Client: My target is an archaeal protein containing the ligand-binding domain of an AsnC/Lrp transcription regulator: MEISYVLIVSEMGSEQHVIERLQMIDEIKDVNRVWGAYDVVIKVVGPTSDAVRKIIQEKIRTIDGIKTTISLMISR

The starting binder is a nanobody: ELQLVESGGGLVQAGGSLTVSCAASGDILAILLSGWSRQAPGKERELVAEILFLGITNYADTVKGRFTISRDNAKNTLYLQMNSLKPEDTAMYYCAALIVNSGYWAEAHWGQGTQVTVSG

Modelled complex:
């Protein structure tokens, strides 16, 4: 089981739309607002690093209203 | 319980320097994002400085060049060095951190604040 935390900057005015779309994705376990330069943090879970990377690329970065993402892997 | 405790605030003359610190304790696997915000009476809370897990920093334009954020990862302690202080820097300074616990849950935490008063 692999975990990545993704920090997301949304386009102005799109924050609620982005949150609603993220909440529809099964592999996303948490959606939380943050402060500063980032709007949202999410926890992405998958069976492998490849699976997590594909979820980010195909299901998250394709959401209208996302401006920037940064993926953070927590290693042991 | 996870706690953020600020210290180092006080009264300082304009042009002076002050360091505030924020010590995090409790169930901390990682700190993804941490920083300082400030709130003057009757004003909105505003970001002052932040530092990401990988060391990338961001500063408000009003403090750039005068304030420096840093951290000591071994002590889970965040610092803000404030130089060339102005009366308009007077505010309650709040530490905040996005912390991953041992259960891999990420949560935002805020400290109680430390008062910085610049006279002068």
């Amino acid at each position: 089981m692999e975990i990545s935390y993704v920090l997301i900057v949304s386009e102005m005015g799109s924050e609620q739309h982005v949150i609603e779309r993220l909440q529809m994705i099964d592999e996303i376990k948490d959606v939380n607002r943050v402060w500063g330069a980032y709007d949202v943090v999410i926890k992405v879970v998958g069976p492998t690093s490849d699976a997590v990377r594909k979820i980010i690329q195909e299901k998250i970065r394709t959401i209208d209203g996302i401006k920037t993402t940064i993926s953070l892997m927590i290693s042991r | 319980e996870l706690q953020l405790v600020e210290s180092g605030g006080g009264l300082v003359q304009a042009g002076g320097s002050l360091t505030v610190s924020c010590a995090a304790s409790g169930d901390i696997l990682a700190i993804l994002l941490s920083g300082w915000s400030r709130q003057a009476p009757g004003k909105e809370r505003e970001l002052v400085a932040e530092i990401l897990f990988l060391g990338i920093t961001n500063y408000a334009d009003t403090v750039k060049g005068r304030f420096t954020i840093s951290r000591d990862n071994a002590k889970n302690t965040l610092y803000l060095q404030m130089n060339s202080l102005k009366p308009e820097d007077t505010a309650m300074y709040y530490c905040a951190a996005l912390i991953v616990n041992s259960g891999y849950w990420a949560e935002a935490h805020w400290g109680q604040g430390t008062q910085v008063t610049v006279s002068g």

How does it sit on the target?

Consultant: Every structure and binding effect here comes from computation rather than experiment. Numbering is sequential along each chain, not by antibody convention. The binder's CDR3 loop lies against the target's strands, making backbone hydrogen bonds to target Tyr5, Lys43 and Asn32. Binder Leu33, Ala96 and Trp110 gather around Trp35 in a target loop, while binder Glu50 hydrogen-bonds to that loop's backbone at Ala37.

Client: The first round pairs L98P with Y104L. Binder Leu98 touches target Val34 and Val41; binder Tyr104 touches target Ile3, its backbone bonding to Tyr5 and Lys43. Would you expect these substitutions to destabilise the complex?

Consultant: Yes, the complex is likely destabilised. No reliable pose emerges. Proline may distort CDR3, though the two effects cannot be separated. The start remains the working design.

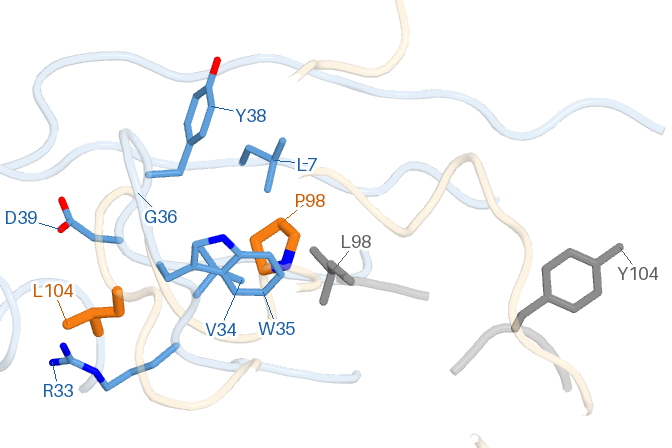
Y104L and L98P on the earlier pose, with old side chains gray, new ones orange, and target residues including Val34 and Trp35 blue. Only one of the repeated predictions is pictured each time, with dashes for its possible hydrogen bonds; the text counts only contacts that most of the models share.

Client: Binder Leu52 rests on target Tyr38, and binder Asn58 grazes target Ala37. What do L52W and N58P do to affinity?

Consultant: They are predicted to lower it. The binder's placement becomes uncertain; tryptophan may crowd the target loop, or proline may strain CDR2.

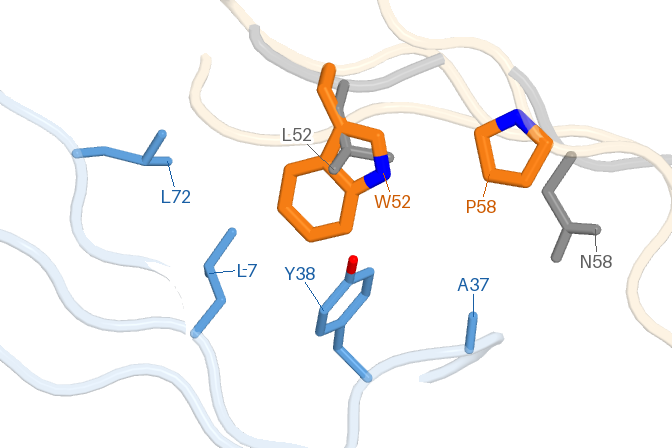
L52W and N58P with target Leu7, Ala37, Tyr38 and Leu72.

Client: Binder Leu32 meets target Tyr5 and Leu72, while binder Tyr104 meets target Ile3. What's the binding outcome of L32F with Y104G?

Consultant: A predicted reduction, with no dependable pose. Glycine could loosen a hydrogen-bonding stretch of backbone, and phenylalanine could be too bulky.

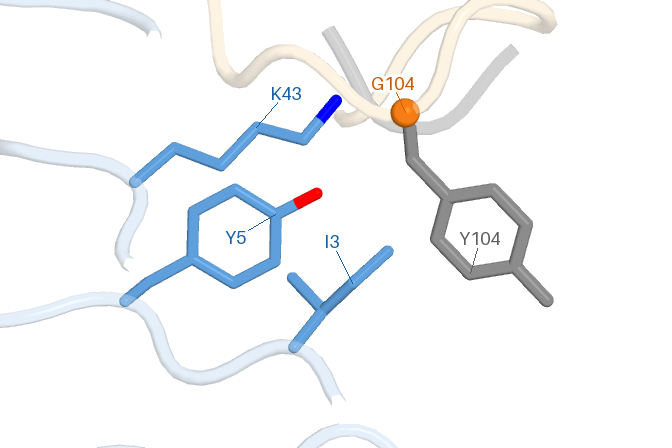
Y104G on the earlier pose, with target Ile3, Tyr5 and Lys43.

Client: Binder Phe53 has no steady contact; binder Ala106 touches target Tyr5 and bonds to Asn32. Does F53W with A106V improve binding?

Consultant: Yes, a large predicted improvement, and this becomes the working design. Binder Trp53 covers target Leu7, Ile70, Ser71 and Leu72. Binder Val106 stays against target Tyr5, its backbone now bonding to Asp30. Either substitution may help by burying more nonpolar surface.

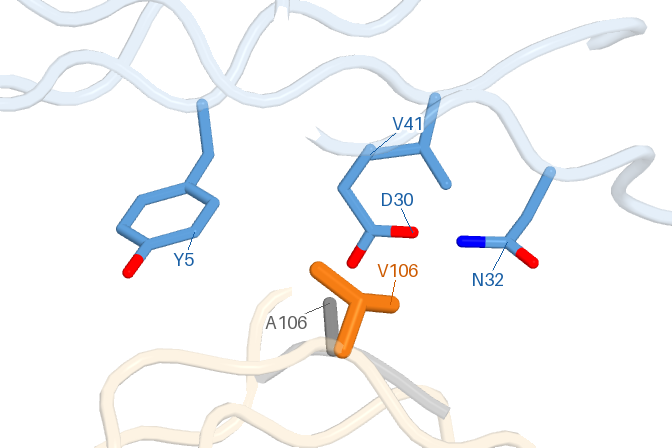
A106V with target Tyr5, Asp30, Asn32 and Val41.

Client: Binder Ile56 brushes target Ile70, and binder Tyr104 now reaches target Ile3, Ile74 and Arg76. Would you expect I56R with Y104L to destabilise the complex?

Consultant: Yes, it is likely much less stable, and no clear pose remains. Arginine may suit the nonpolar patch poorly, or leucine may fit awkwardly at 104.

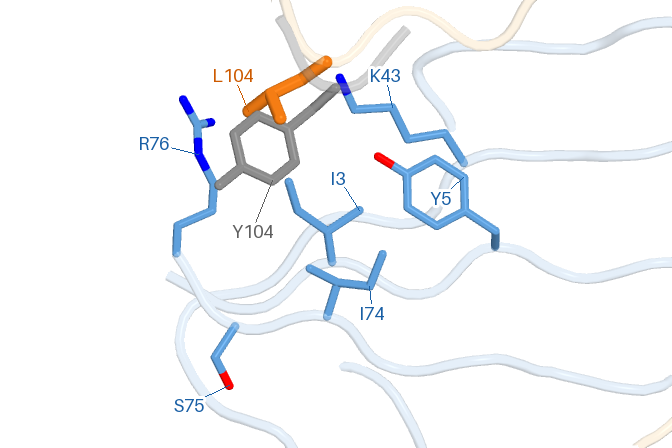
Y104L on the earlier pose, with target Ile3, Ile74 and Arg76.

Client: Binder Asn58 skims target Ala37, and binder Val100 leans on target Tyr5. What do N58D and V100L do to affinity?

Consultant: Predicted affinity falls sharply. Without a trustworthy pose, I can only suggest that the new charge is unwelcome or that leucine crowds the target's ring.

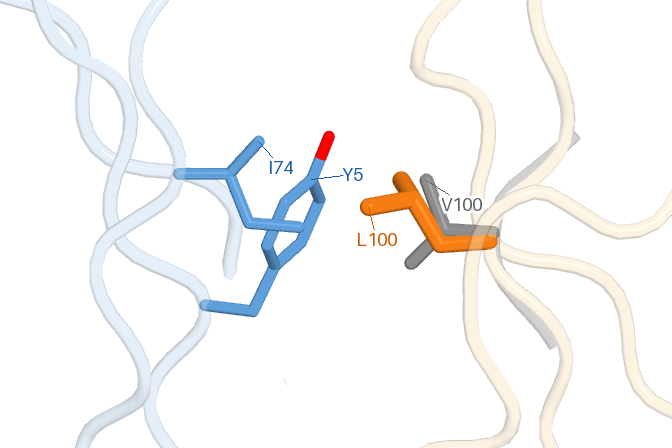
V100L on the earlier pose, with target Tyr5 and Ile74.

Client: Binder Leu52 contacts target Leu7, Tyr38 and Ile70; binder Tyr104 still meets target Ile3, Ile74 and Arg76. What's the outcome of L52F with Y104L?

Consultant: A large reduction in predicted binding, with the placement unresolved. An aromatic ring may be too big for 52, although Y104L also recurs in losing pairs.

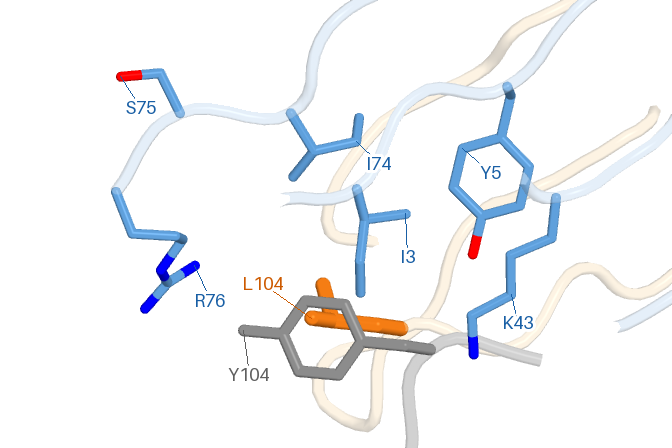
Y104L with target Ile3, Tyr5, Lys43 and Ile74.

Client: Binder Glu50 touches target Gly36 and bonds to Ala37; binder Val106 sits against target Tyr5. Does E50T with V106R represent an improvement?

Consultant: No, a large predicted regression, without a credible pose. Threonine may be too short to keep the hydrogen bond, and arginine too long for valine's place.

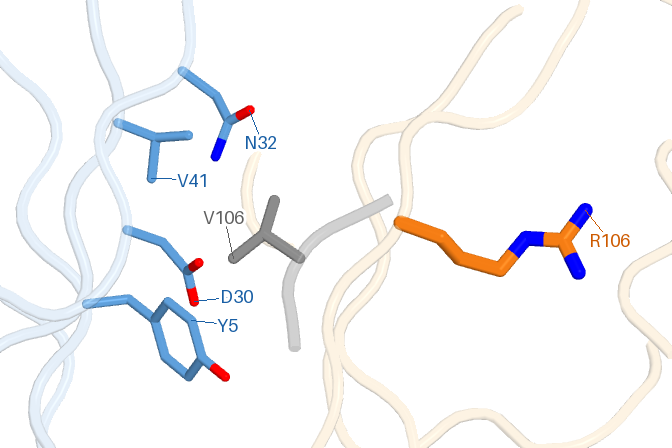
V106R with target Tyr5, Asp30, Asn32 and Val41.

Client: Binder Trp53 spans target Leu7 and Ile70 through Leu72, and binder Trp105 lies on target Asp30. Would W53V with W105K destabilise the complex?

Consultant: No, stability likely stays about the same, and the working design is unchanged. Binder Val53 keeps only target Leu72, while binder Lys105 hardly reaches target Asp30, which loses its bond to binder Val106. New contacts from binder Leu54 to target Leu72 and binder Asn58 to target Ala37 may compensate. Neither tryptophan appears essential.

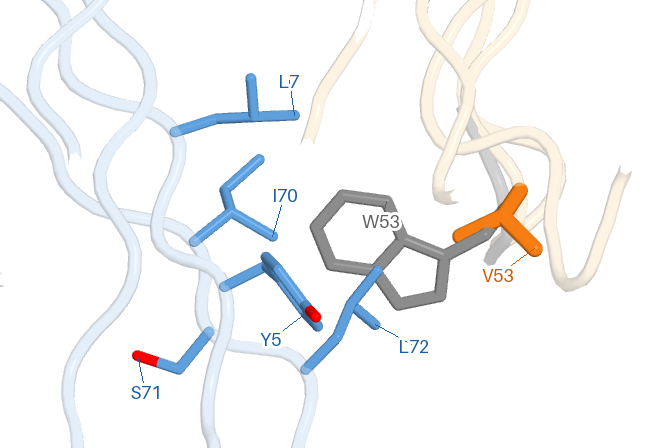
W53V with target Leu7, Ile70, Ser71 and Leu72.

Client: Binder Leu33 nestles against target Trp35 and Tyr38, and binder Trp53 covers the target's Leu72 patch. What do L33V and W53Y do to affinity?

Consultant: They are expected to lower it greatly. Binder Val33 meets target Leu7 instead, while binder Tyr53 and Leu32 touch target Ile74. Since 53 can tolerate losing tryptophan, I suspect the lost aromatic contacts at 33.

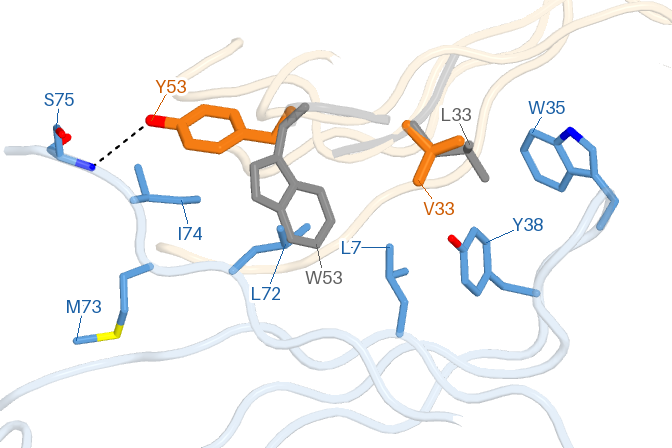
W53Y and L33V with target Leu7, Trp35, Tyr38 and Ile74.

Client: Binder Leu52 sits among target Leu7, Tyr38 and Ile70, and binder Ala108 just reaches target Trp35. What's the outcome of L52R with A108R?

Consultant: A steep reduction in predicted binding, and no settled pose. Both put long, charged side chains beside largely nonpolar surfaces, where shedding water is probably costly.

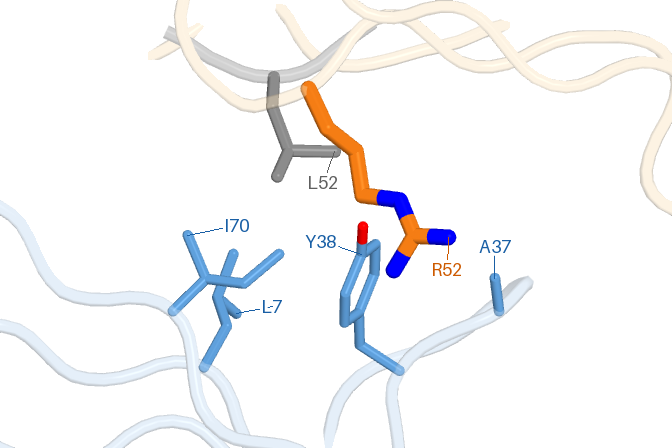
L52R on the earlier pose, with target Leu7, Tyr38 and Ile70.

Client: Binder Leu32 touches target Tyr5, and binder Tyr104 touches target Ile3, Ile74 and Arg76. Is L32I with Y104G an improvement?

Consultant: No, a major predicted regression, with contacts too uncertain to read. Glycine's flexibility is again a suspect, though isoleucine's different branching may also matter.

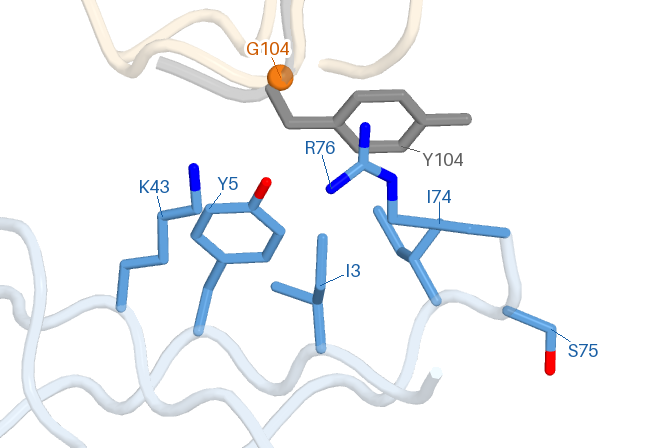
Y104G on the earlier pose, with target Ile3, Tyr5 and Lys43.

Client: With binder Tyr104 making those same contacts and binder Val106 against target Tyr5, would you expect Y104F with V106E to destabilise the complex?

Consultant: Yes, it is likely destabilised. Binder Phe104 keeps the backbone bonds but loses target Arg76. Binder Glu106 retains target Tyr5 and hydrogen-bonds to Asn32, yet lies close to target Asp30. Repulsion between the two acids plausibly outweighs that bond.

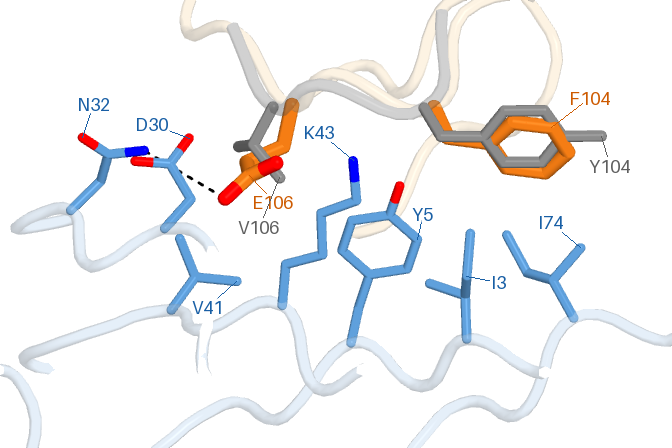
Y104F and V106E with target Ile3, Tyr5, Asp30 and Asn32.

Client: Binder Leu52 and Trp53 share target Leu7 and Ile70, and also reach Tyr38 and Leu72 respectively. What do L52T and W53Q do to affinity?

Consultant: They raise predicted affinity, and both enter the working design. Binder Thr52 keeps target Leu7 and Tyr38, binder Gln53 and Leu54 meet target Leu72, and binder Asn58 settles on target Ala37. Smaller side chains may let CDR2 seat better, but similar neighbouring contacts accompany W53V without a gain, so the explanation is incomplete.

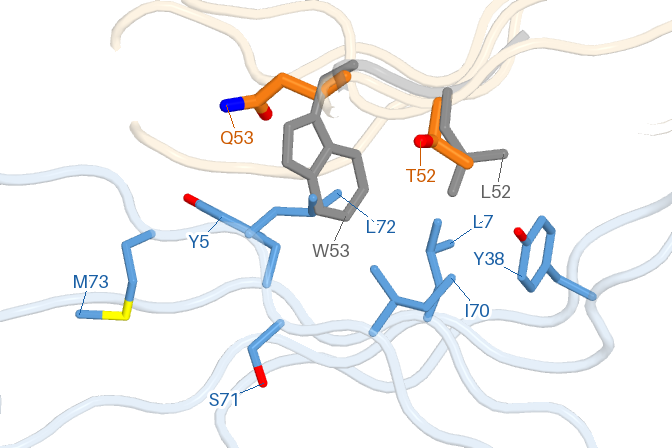
W53Q and L52T with target Leu7, Tyr38, Ile70 and Leu72.

Client: Binder Glu50 touches target Gly36 and Tyr38 and bonds to Ala37; binder Val106 rests on target Tyr5. What's the outcome of E50I with V106N?

Consultant: A large drop in expected binding, with no convincing pose. Isoleucine cannot make glutamate's side-chain hydrogen bond, and asparagine makes a nonpolar contact polar. Either could be responsible.

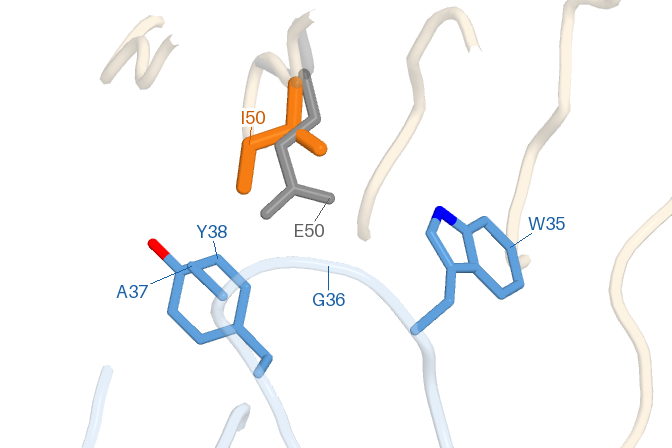
E50I on the earlier pose, with target Trp35, Gly36, Ala37 and Tyr38.

Client: Binder Leu33 contacts target Trp35 and Tyr38, and binder Thr52 contacts target Leu7 and Tyr38. Does L33A with T52L improve binding?

Consultant: No, predicted binding is far worse and the placement is doubtful. Earlier working designs accommodate leucine at 52, so shortening binder Leu33 is the likelier cause.

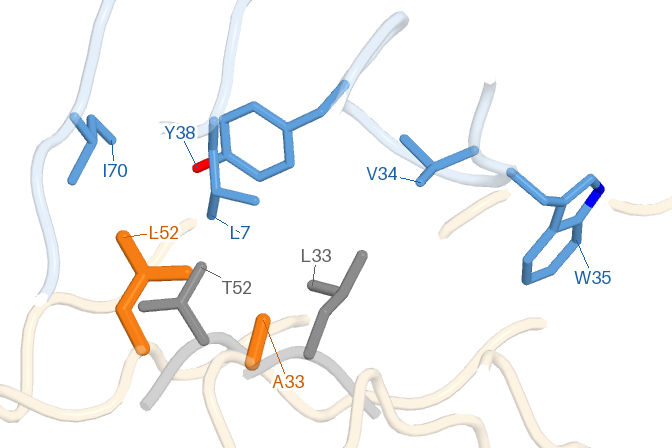
T52L and L33A with target Leu7, Trp35 and Tyr38.

Client: Binder Tyr104 now touches target Ile3, its backbone bonds intact, and binder Ala108 rests on target Trp35. Would Y104T with A108P destabilise the complex?

Consultant: No, stability likely holds, and the working design stays. Binder Thr104 keeps those interactions and adds a hydrogen bond to target Lys43; binder Pro108 still meets target Trp35. This suggests that the backbone at 104 matters more than the ring.

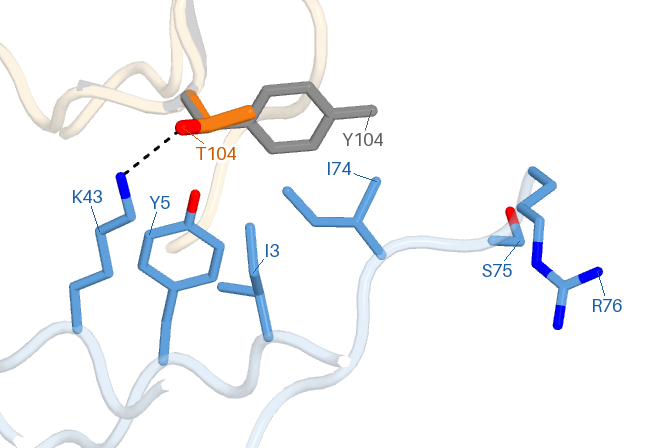
Y104T with target Ile3, Tyr5 and Lys43.

Client: Binder Leu54 lies against target Leu72, and binder Tyr104 against target Ile3. What do L54I and Y104Q do to affinity?

Consultant: Nothing meaningful; predicted affinity holds steady, and neither is kept. Binder Ile54 adds target Ile70, and binder Asn58 bonds to target Tyr38, without evident benefit. Binder Gln104 preserves the packing and both backbone bonds, which may be why it is tolerated.

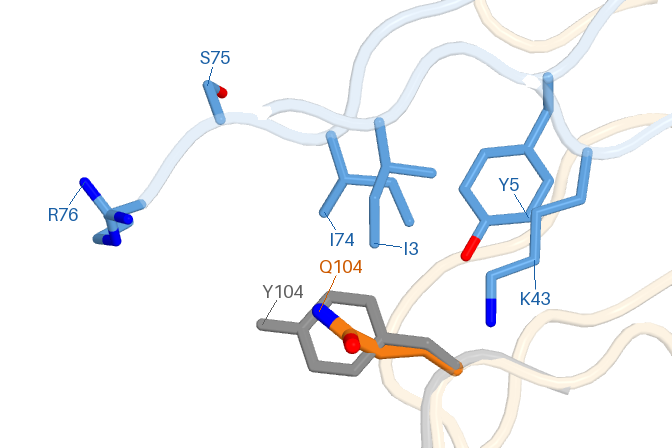
Y104Q with target Ile3, Tyr5 and Lys43.

Client: Binder Val106 touches target Tyr5 and bonds to Asp30, while binder Ala108 touches target Trp35. What's the binding outcome of V106I with A108T?

Consultant: A predicted improvement, and both are carried forward. Binder Ile106 keeps valine's interactions and adds packing against target Asp30, Val41 and Ile42. Binder Thr108 stays on target Trp35, and binder Glu50 and Asn58 gain hydrogen bonds to target Trp35 and Tyr38 respectively. Fuller packing and those bonds probably contribute, though neither substitution is isolated.

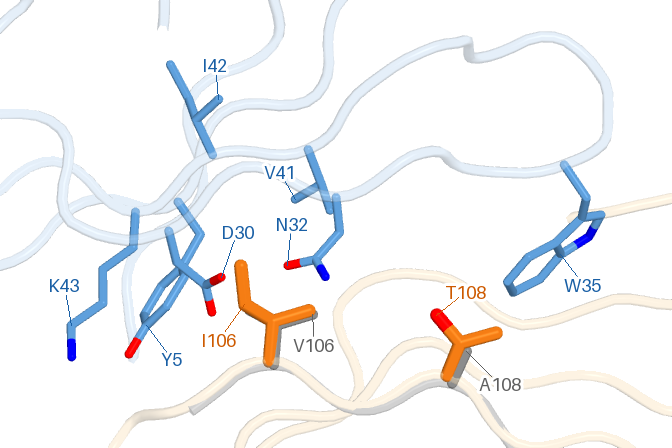
V106I and A108T with target Tyr5, Asp30, Trp35, Val41 and Ile42.

Client: Which design ranks highest overall?

Consultant: That one, with a confidently modelled interface and far better predicted binding than the start. Relative to the start it carries L52T, F53Q, A106I and A108T: ELQLVESGGGLVQAGGSLTVSCAASGDILAILLSGWSRQAPGKERELVAEITQLGITNYADTVKGRFTISRDNAKNTLYLQMNSLKPEDTAMYYCAALIVNSGYWIETHWGQGTQVTVSG

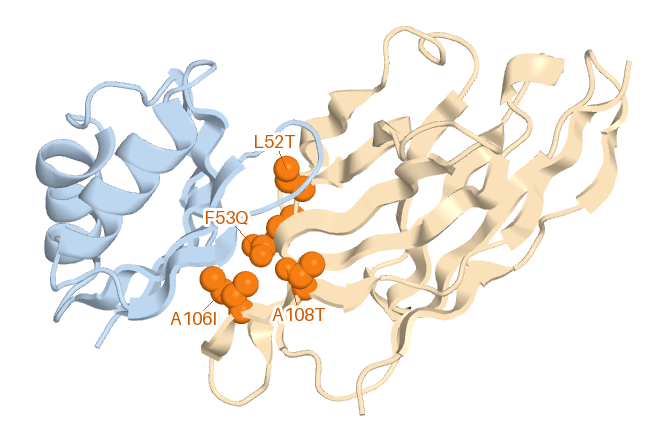
The final complex, with the target pale blue, the binder pale orange, and side chains that differ from the start as orange spheres.

Client: So what does this target want from a binder?

Consultant: The predictions favor close packing around the target's Trp35–Tyr38 loop, with leucine at binder position 33 and a hydrogen-bonding glutamate at 50. Along the target's strands, they favor backbone hydrogen bonds from binder positions 104 and 106, a branched nonpolar side chain at 106, preferably isoleucine, and retaining binder Leu98 and Val100. In CDR2, Thr52 and Gln53 suit the target's Leu7 and Leu72 surface despite being polar.

Binder position 104 accepts tyrosine, threonine or glutamine, whereas every pair with glycine or leucine there fares worse, which the contacts do not explain for leucine. The predictions also argue against shortening 33, replacing 50, aromatic rings or arginine at 52, charged or polar residues at 106, and proline at 58 or 98. Because all substitutions come in pairs, each single-position preference remains an inference.